# Editing a minibinder against archaeal ribosomal protein uL6

The target is the large ribosomal subunit protein uL6 from Archaea.

Target sequence: MIEARRLIKEIEIPDGIEVSLECDVLTVKNKEKENKRRFFYPTIAIEIKDRKIIIEPKKFSKREKKIINSYQSHINNMILGVKEGFEYKVEICASHFPMSVNVEGNEIVAKNFLGEKVPRRAKIREGVDVKIEGNIIIITGNDKEHVGQTAANCERSTRITNRDRRRFQDGLWIIHKAGKDLI

Starting binder sequence: GEPEYSEEEFERILRRVLRRLEEMGYEEVELRRQYQRAIDAGRMSYSEIARELLEFERELDEEEREEAEAQ

Modelled complex:
């Protein structure tokens, strides 16, 4: 006999946040800001009822628990993103070779990294805003994954080798993450 | 790039997944109905669904392998 331990997760929808579900695609809106994400897994159902997003597994197992926890995290981030937004700060660290960092189209471009003639480039994900203030690259948006990936692209763009761990010499380094950084 | 799958291949994969889910003790899932609705609406193709189901099977296979290695 398979024990039916269904763990239903419920996520409260804050006042002012609009949520809709169309063919497995969840849309979370706050005024002009919107996050969309498809949530589909063969054995997990999602629905909206009474200002709650309900995640219900067909069967409780280690697999379903992992997926449900992931879904809950993603949905919470979608809500937080349209409500408050996410922010990463990346420091431009240069000693001998002054580095020039600019936004060119959909890329963050670092020139003169370690004196190199070919610029280092980091892709800016869709919906992400980038502003450079002094030695700080400010990366913001309502999609946590896009903001985080854009920041990670910056760090990766000035990687010298896989073995080079001199993080605070020259390069682009993440110094601040969205939300509550020090906790 | 991406692998393509015919309707016949999609159908074979779907039946295999449904049979596996039944063997694992899942209640009847409405997977066929959900996917058919997506196809009829033009939201997904047979190829897209087949790739999704194959990835799901790969995840199940990986779990079985990890459990075997842990013993």
């Amino acid at each position: 006999m398979i024990e039916a331990r269904r763990l239903i997760k419920e996520i409260e929808i804050p006042d002012g946040i609009e949520v809709s579900l169309e063919c497995d695609v969840l849309t979370v809106k706050n005024k002009e800001k919107e996050n969309k994400r498809r949530f589909f897994y063969p054995t997990i159902a999602i629905e909206i009822k009474d200002r709650k997003i309900i995640i219900e597994p067909k069967k409780f197992s280690k697999r379903e628990k992992k997926i449900i926890n992931s879904y809950q995290s993603h949905i919470n981030n979608m809500i937080l993103g349209v409500k408050e937004g996410f922010e990463y700060k990346v420091e431009i660290c240069a000693s001998h070779f002054p580095m020039s960092v600019n936004v060119e189209g959909n890329e963050i471009v670092a020139k003169n990294f370690l004196g190199e003639k070919v610029p280092r480039r980091a892709k800016i994900r869709e919906g992400v805003d980038v502003k450079i203030e002094g030695n700080i690259i400010i990366i913001t948006g309502n999609d946590k994954e896009h903001v985080g990936q854009t920041a990670a692209n910056c760090e990766r763009s000035t990687r010298i080798t896989n073995r080079d761990r001199r993080r605070f010499q020259d390069g682009l380094w993440i110094i601040h993450k969205a939300g509550k950084d020090l906790i | 790039g991406e692998p393509e799958y015919s309707e016949e291949e999609f159908e074979r994969i779907l039946r295999r997944v449904l049979r596996r889910l039944e063997e694992m003790g899942y209640e009847e899932v409405e997977l066929r109905r959900q996917y058919q609705r997506a196809i009829d609406a033009g939201r997904m193709s047979y190829s897209e669904i087949a790739r999704e189901l194959l990835e799901f099977e790969r995840e199940l296979d990986e779990e079985e392998r990890e459990e075997a290695e842990a013993q």

All structures and outcomes here are computed predictions, and none has been measured in an experiment.

## Trial 1: E59M

The starting design is the first template, meaning the best design so far. Its E59, in helix 3, hydrogen-bonds to target Y41, and this edit replaces it with methionine.

The variant comes out behind in the prediction, with no reliable placement on the target. A long, flexible, nonpolar side chain may suit this spot poorly, though the lost hydrogen bond need not be the cause.

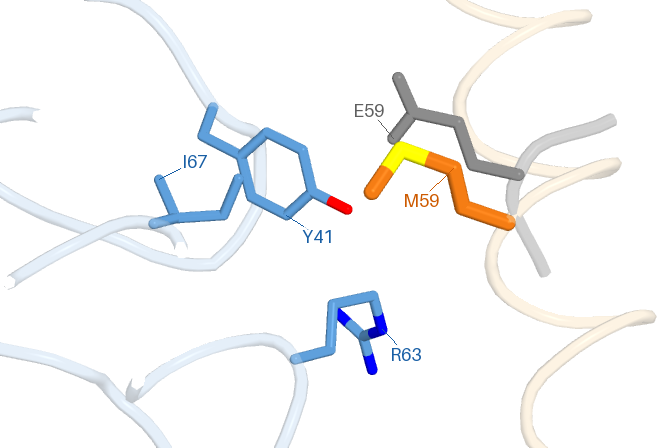
E59M is shown with target Y41, R63 and I67, the old side chain in gray, the new one in orange and the target's residues in blue. Throughout, dashed lines are the polar contacts of just the one model drawn; a bond that most other predictions lack is treated as absent in the text.

## Trial 2: L31M

Binder L31, in helix 2, rests against target F40 and P42. Methionine is similar in size but unbranched.

The prediction puts the two designs about level, so leucine stays. M31 keeps P42 and loses F40, while binder Q34 and R37 reach target C23. The position seems to tolerate another medium-sized hydrophobic residue.

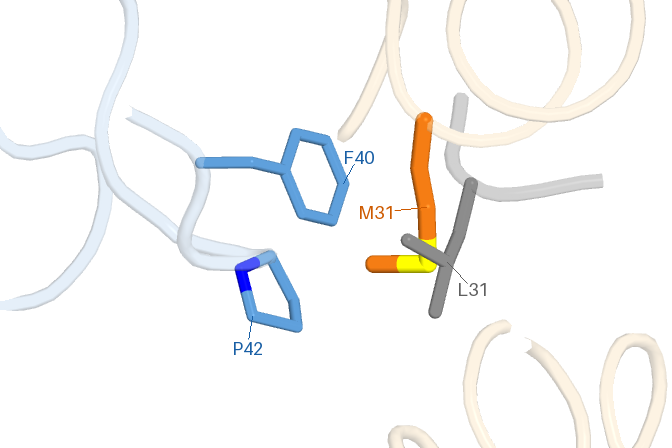
L31M is drawn beside target F40 and P42.

## Trial 3: Y26D

Y26 sits in the binder loop after helix 1. It lies against target T43, K58, K59 and E64, and hydrogen-bonds to E64.

With aspartate here, the design comes out far behind and cannot be placed with confidence. Nearby lysines might seem to invite an acid, but aspartate probably lacks the nonpolar surface to cover their hydrocarbon stems.

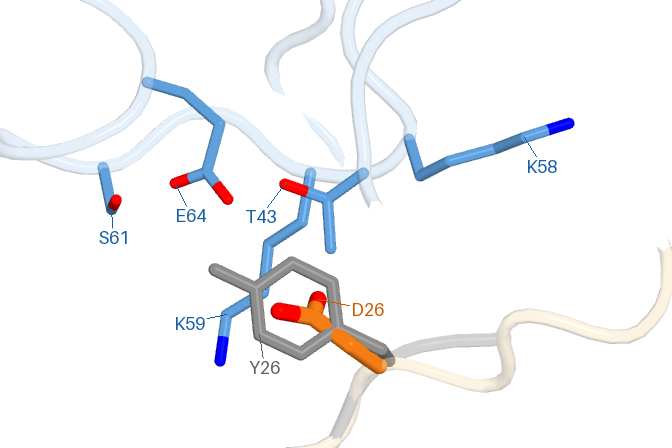
Y26D is overlaid on the template's pose, with target T43, K58, K59, S61 and E64.

## Trial 4: F56D

The ring of binder F56, in helix 3, contacts target Y41 and P42. The edit substitutes a small acid.

This variant falls far behind in the prediction, and its position on the target is uncertain. Tyrosine and proline rings make good partners for an aromatic face, which aspartate cannot supply.

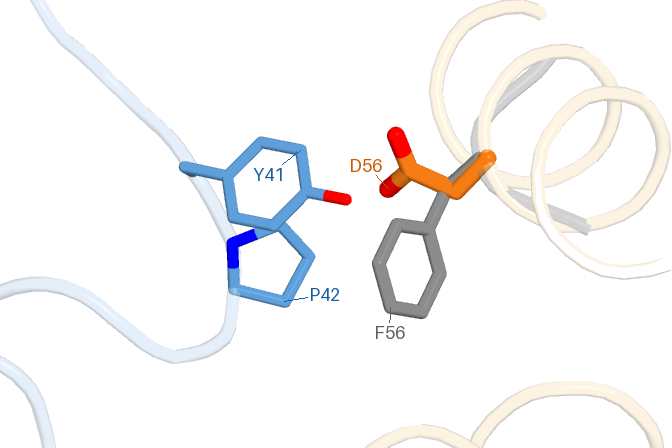
F56D is overlaid on the template's pose near target Y41 and P42.

## Trial 5: Y26Q

Glutamine, neutral and able to hydrogen-bond, now replaces the binder tyrosine that touches target T43, K58, K59 and E64.

The design comes out far behind, without a trustworthy modelled complex. Since a neutral polar residue fares like the acid, the likely problem in both is lost hydrophobic bulk.

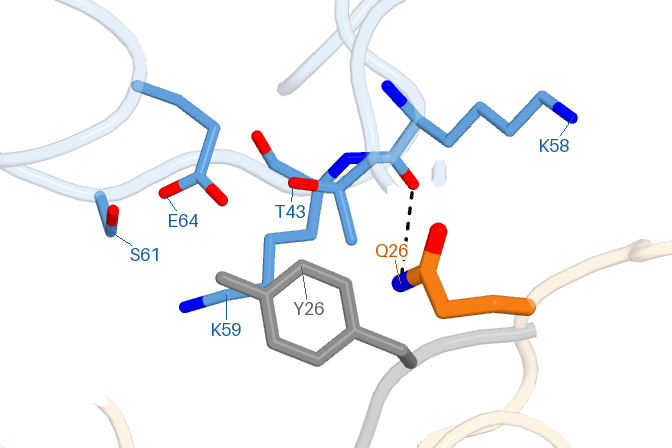
Y26Q appears with target T43, K58, K59, S61 and E64.

## Trial 6: E59D

This edit shortens binder E59, the hydrogen-bond partner of target Y41, by one methylene and keeps its charge.

The prediction puts the variant ahead, and E59D enters the template. D59 still bonds to Y41, while binder R43 loses its salt bridge to target D24. The contacts do not explain the gain, although a shorter side chain may fit with less freedom to give up.

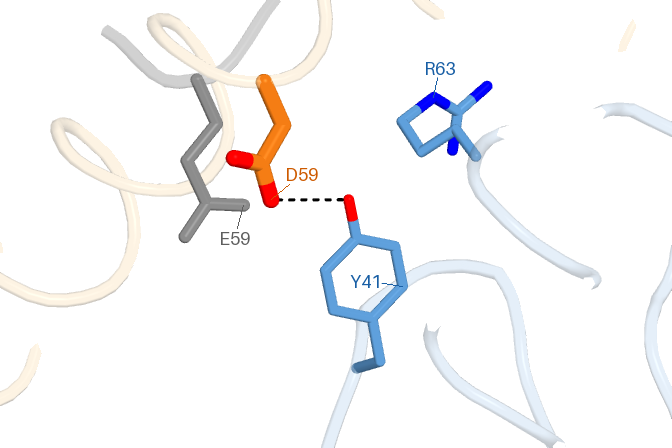
E59D is shown next to target Y41 and R63.

## Trial 7: Q34R

Binder Q34, in helix 2, leans on target F40. Arginine brings extra length and a positive charge.

It comes out ahead in the prediction, so Q34R is carried forward. R34 keeps the F40 contact, forms a salt bridge with target D24 and hydrogen-bonds to the backbone of target I44. The gain probably reflects arginine's ability to lie along a ring while its guanidinium group serves several polar partners.

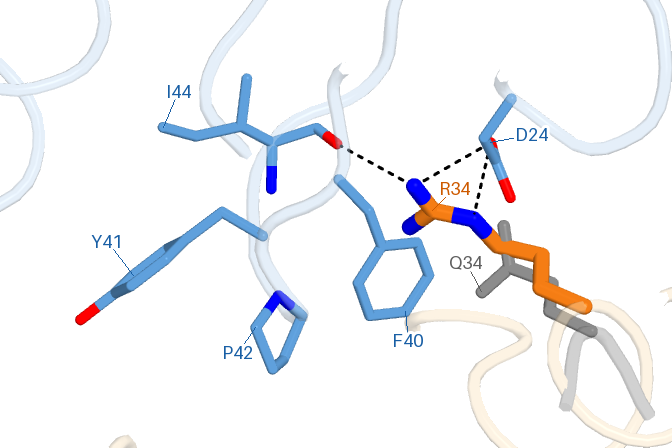
Q34R is drawn among target D24, F40, Y41, P42 and I44.

## Trial 8: E52Y

In the template, E52 in helix 3 forms a salt bridge with target R38 and touches target F40. The edit makes it tyrosine.

The variant comes out behind. Y52 contacts both residues but cannot make the salt bridge, and the binder loop around Y26 loses some contacts. A ring apparently does not make up for a well-placed charge.

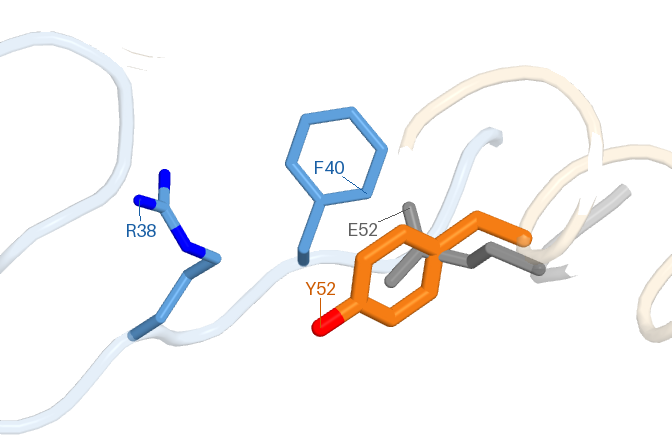
E52Y is shown with target R38 and F40.

## Trial 9: Y35D

Binder Y35, in helix 2, also lies against target F40. Here it becomes aspartate.

The prediction leaves this design far behind and finds no dependable docking arrangement. The edit likely strips aromatic cover from F40 and puts a charge beside a nonpolar ring.

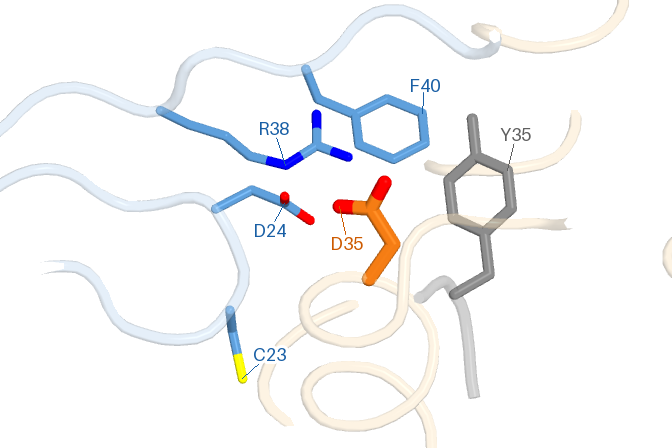
Y35D is overlaid on the template's pose, with target C23, D24, R38 and F40.

## Trial 10: R34M

Methionine keeps much of the length of binder R34, which engages target D24, F40 and the I44 backbone.

The variant comes out far behind, with its placement unresolved. Methionine could touch F40 but offers neither a positive charge nor a hydrogen-bond donor, suggesting that this position needs a polar tip.

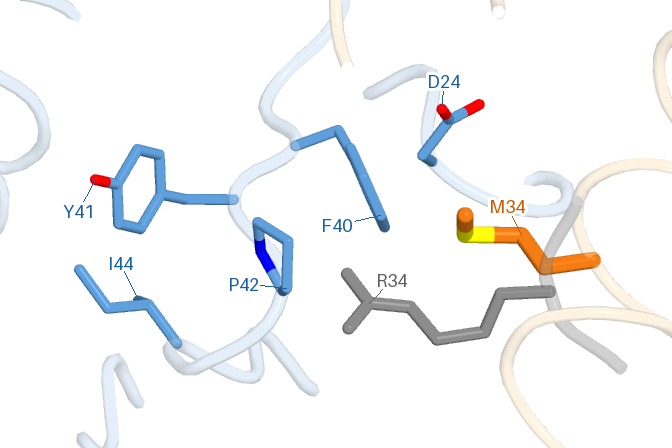
R34M appears among target D24, F40, Y41, P42 and I44.

## Trial 11: E52D

Binder E52 pairs with target R38 and touches target F40. Aspartate retains the charge on a shorter side chain.

In the prediction, it comes out behind the template. D52 keeps the salt bridge but no longer reaches F40. Taken with E52Y, this suggests that both charge and reach matter, though contacts around binder Y26 also change in both variants.

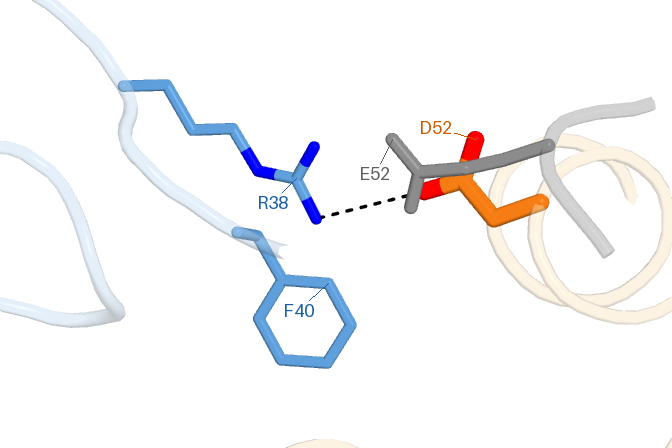
E52D is drawn beside target R38 and F40.

## Trial 12: R34K

Lysine preserves the charge of binder R34, the partner of target D24, F40 and the I44 backbone.

This design comes out behind. K34 holds the D24 salt bridge but loses F40 and the backbone hydrogen bond, and the binder shifts on the target. Charge alone seems insufficient, with arginine's broad, flat tip probably supplying the rest.

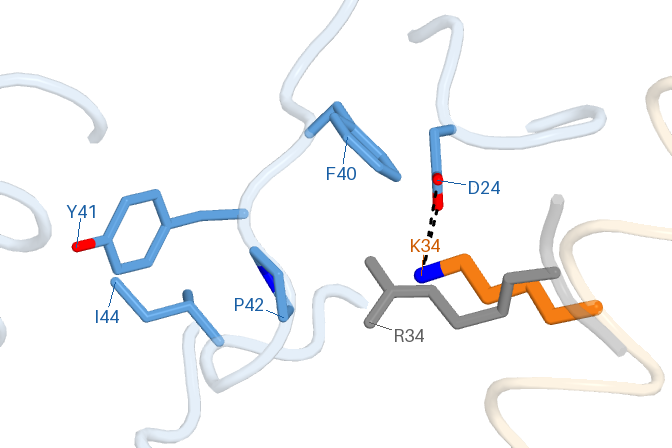
R34K is shown with target D24, F40, Y41, P42 and I44.

## Trial 13: L31W

The edit puts a large tryptophan in place of binder L31, which contacts target F40 and P42.

The variant lands far behind in the prediction. W31 touches only P42, and binder Y26 loses target T43 and K58. Methionine gave up F40 without a penalty, so the likelier problem is a rigid ring too bulky for the space.

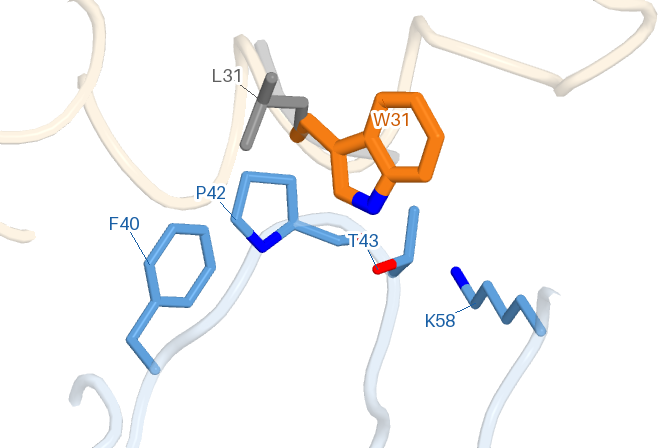
L31W appears with target F40, P42, T43 and K58.

## Trial 14: D59I

Binder D59 hydrogen-bonds to target Y41. Isoleucine is branched and nonpolar.

Neither design comes out clearly ahead, and the template keeps D59. I59 gives up the hydrogen bond and rests against target R63. The bond is evidently replaceable, and the contrast with methionine, tried on an earlier template, hints that compactness matters here.

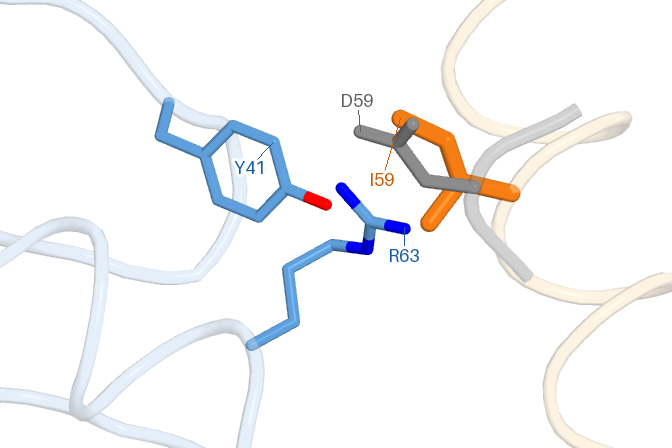
D59I is drawn next to target Y41 and R63.

## Trial 15: D59N

Asparagine keeps the shape of binder D59, the partner of target Y41, and removes its charge.

The variant comes out ahead in the prediction, and D59N joins the template. N59 both hydrogen-bonds to Y41 and contacts target R63, combining what aspartate and isoleucine each offered.

The loop after helix 1 changes its contacts too. Binder E27 gains a salt bridge with target K58 and binder V29 meets target T43, while Y26 leaves both and binder M24 loses its backbone hydrogen bond to target K59. The gain may owe something to either region.

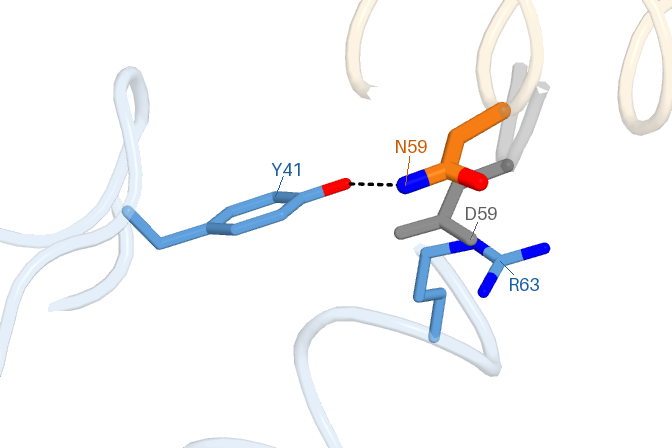
D59N is shown with target Y41 and R63.

## Trial 16: Y26L

Binder Y26 now touches only target K59. Leucine keeps hydrophobic bulk without the ring or hydroxyl.

The two come out about even, so tyrosine remains. L26 still contacts K59, joined by binder M24, while binder E27 loses target K58 and V29 loses target T43. Nonpolar surface seems to be the main need, although aspartate and glutamine were tried when this position had more partners.

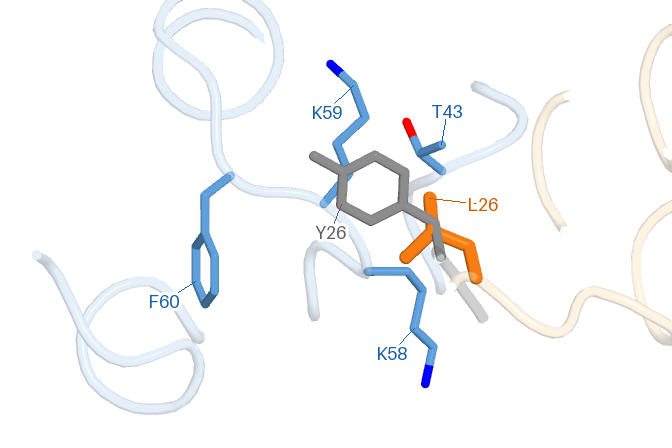
Y26L appears with target T43, K58, K59 and F60.

## Trial 17: M44W

Binder M44, in the loop between helices 2 and 3, lies along target R38. It is changed to tryptophan.

The prediction places this variant behind. W44 still touches R38 and gains no new partner, while binder E27 loses its salt bridge to target K58. The extra bulk may nudge the binder, but the local contacts give no clear explanation.

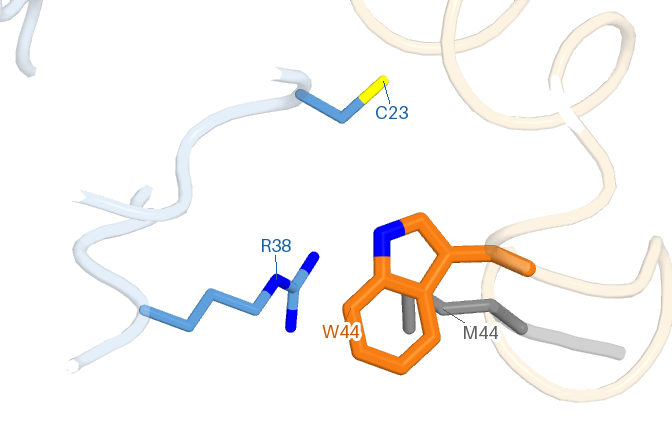
M44W is drawn near target C23 and R38.

## Trial 18: F56M

Binder F56 now covers target Y41, P42 and T43. Methionine keeps the position hydrophobic but removes the ring.

The design comes out far behind, and no convincing complex is predicted. With aspartate faring similarly, the site appears to need the broad, rigid face of a ring as well as nonpolar character.

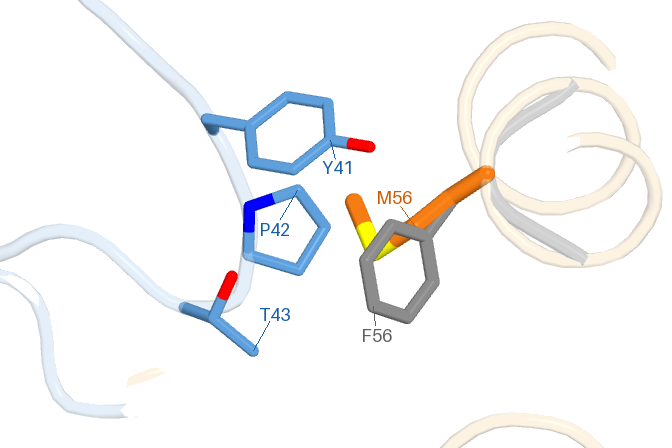
F56M is overlaid on the template's pose beside target Y41, P42 and T43.

## The final design

The best design overall carries Q34R/E59N, with position 59 reached by way of aspartate. It comes out far ahead of the start in the prediction, and its interface is modelled with confidence.

Final binder sequence: GEPEYSEEEFERILRRVLRRLEEMGYEEVELRRRYQRAIDAGRMSYSEIARELLEFERNLDEEEREEAEAQ

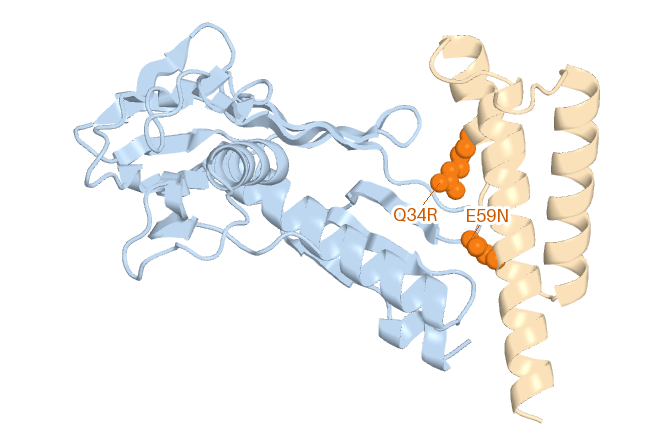
The final complex shows the target in pale blue and the binder in pale orange, with side chains that differ from the start as orange spheres.

## What this target wants from a binder

The predictions favor nonpolar cover for the target loop running from F40 to T43. Binder F56 and Y35 supply aromatic rings, and L31 supplies a medium-sized hydrophobic side chain, for which methionine does about as well. Binder position 26 needs hydrophobic bulk against target K59, from tyrosine or, in the later template, leucine.

Around this patch, they favor charges with the right reach and shape. Arginine at binder position 34 pairs with target D24, and glutamate at 52 pairs with target R38, each also touching F40. Binder position 59 prefers a compact side chain, best of all asparagine, which meets target Y41 and R63. The final model also has salt bridges from binder E27, R43, E62 and E63, but no trial tests those residues directly.

The predictions argue against aspartate at binder positions 26, 35 and 56, glutamine at 26, tryptophan at 31 or 44, tyrosine at 52, and methionine at 34, 56 or 59. Even swaps that preserve charge, such as R34K and E52D, come out behind when the new side chain keeps the salt bridge but gives up the contacts around it.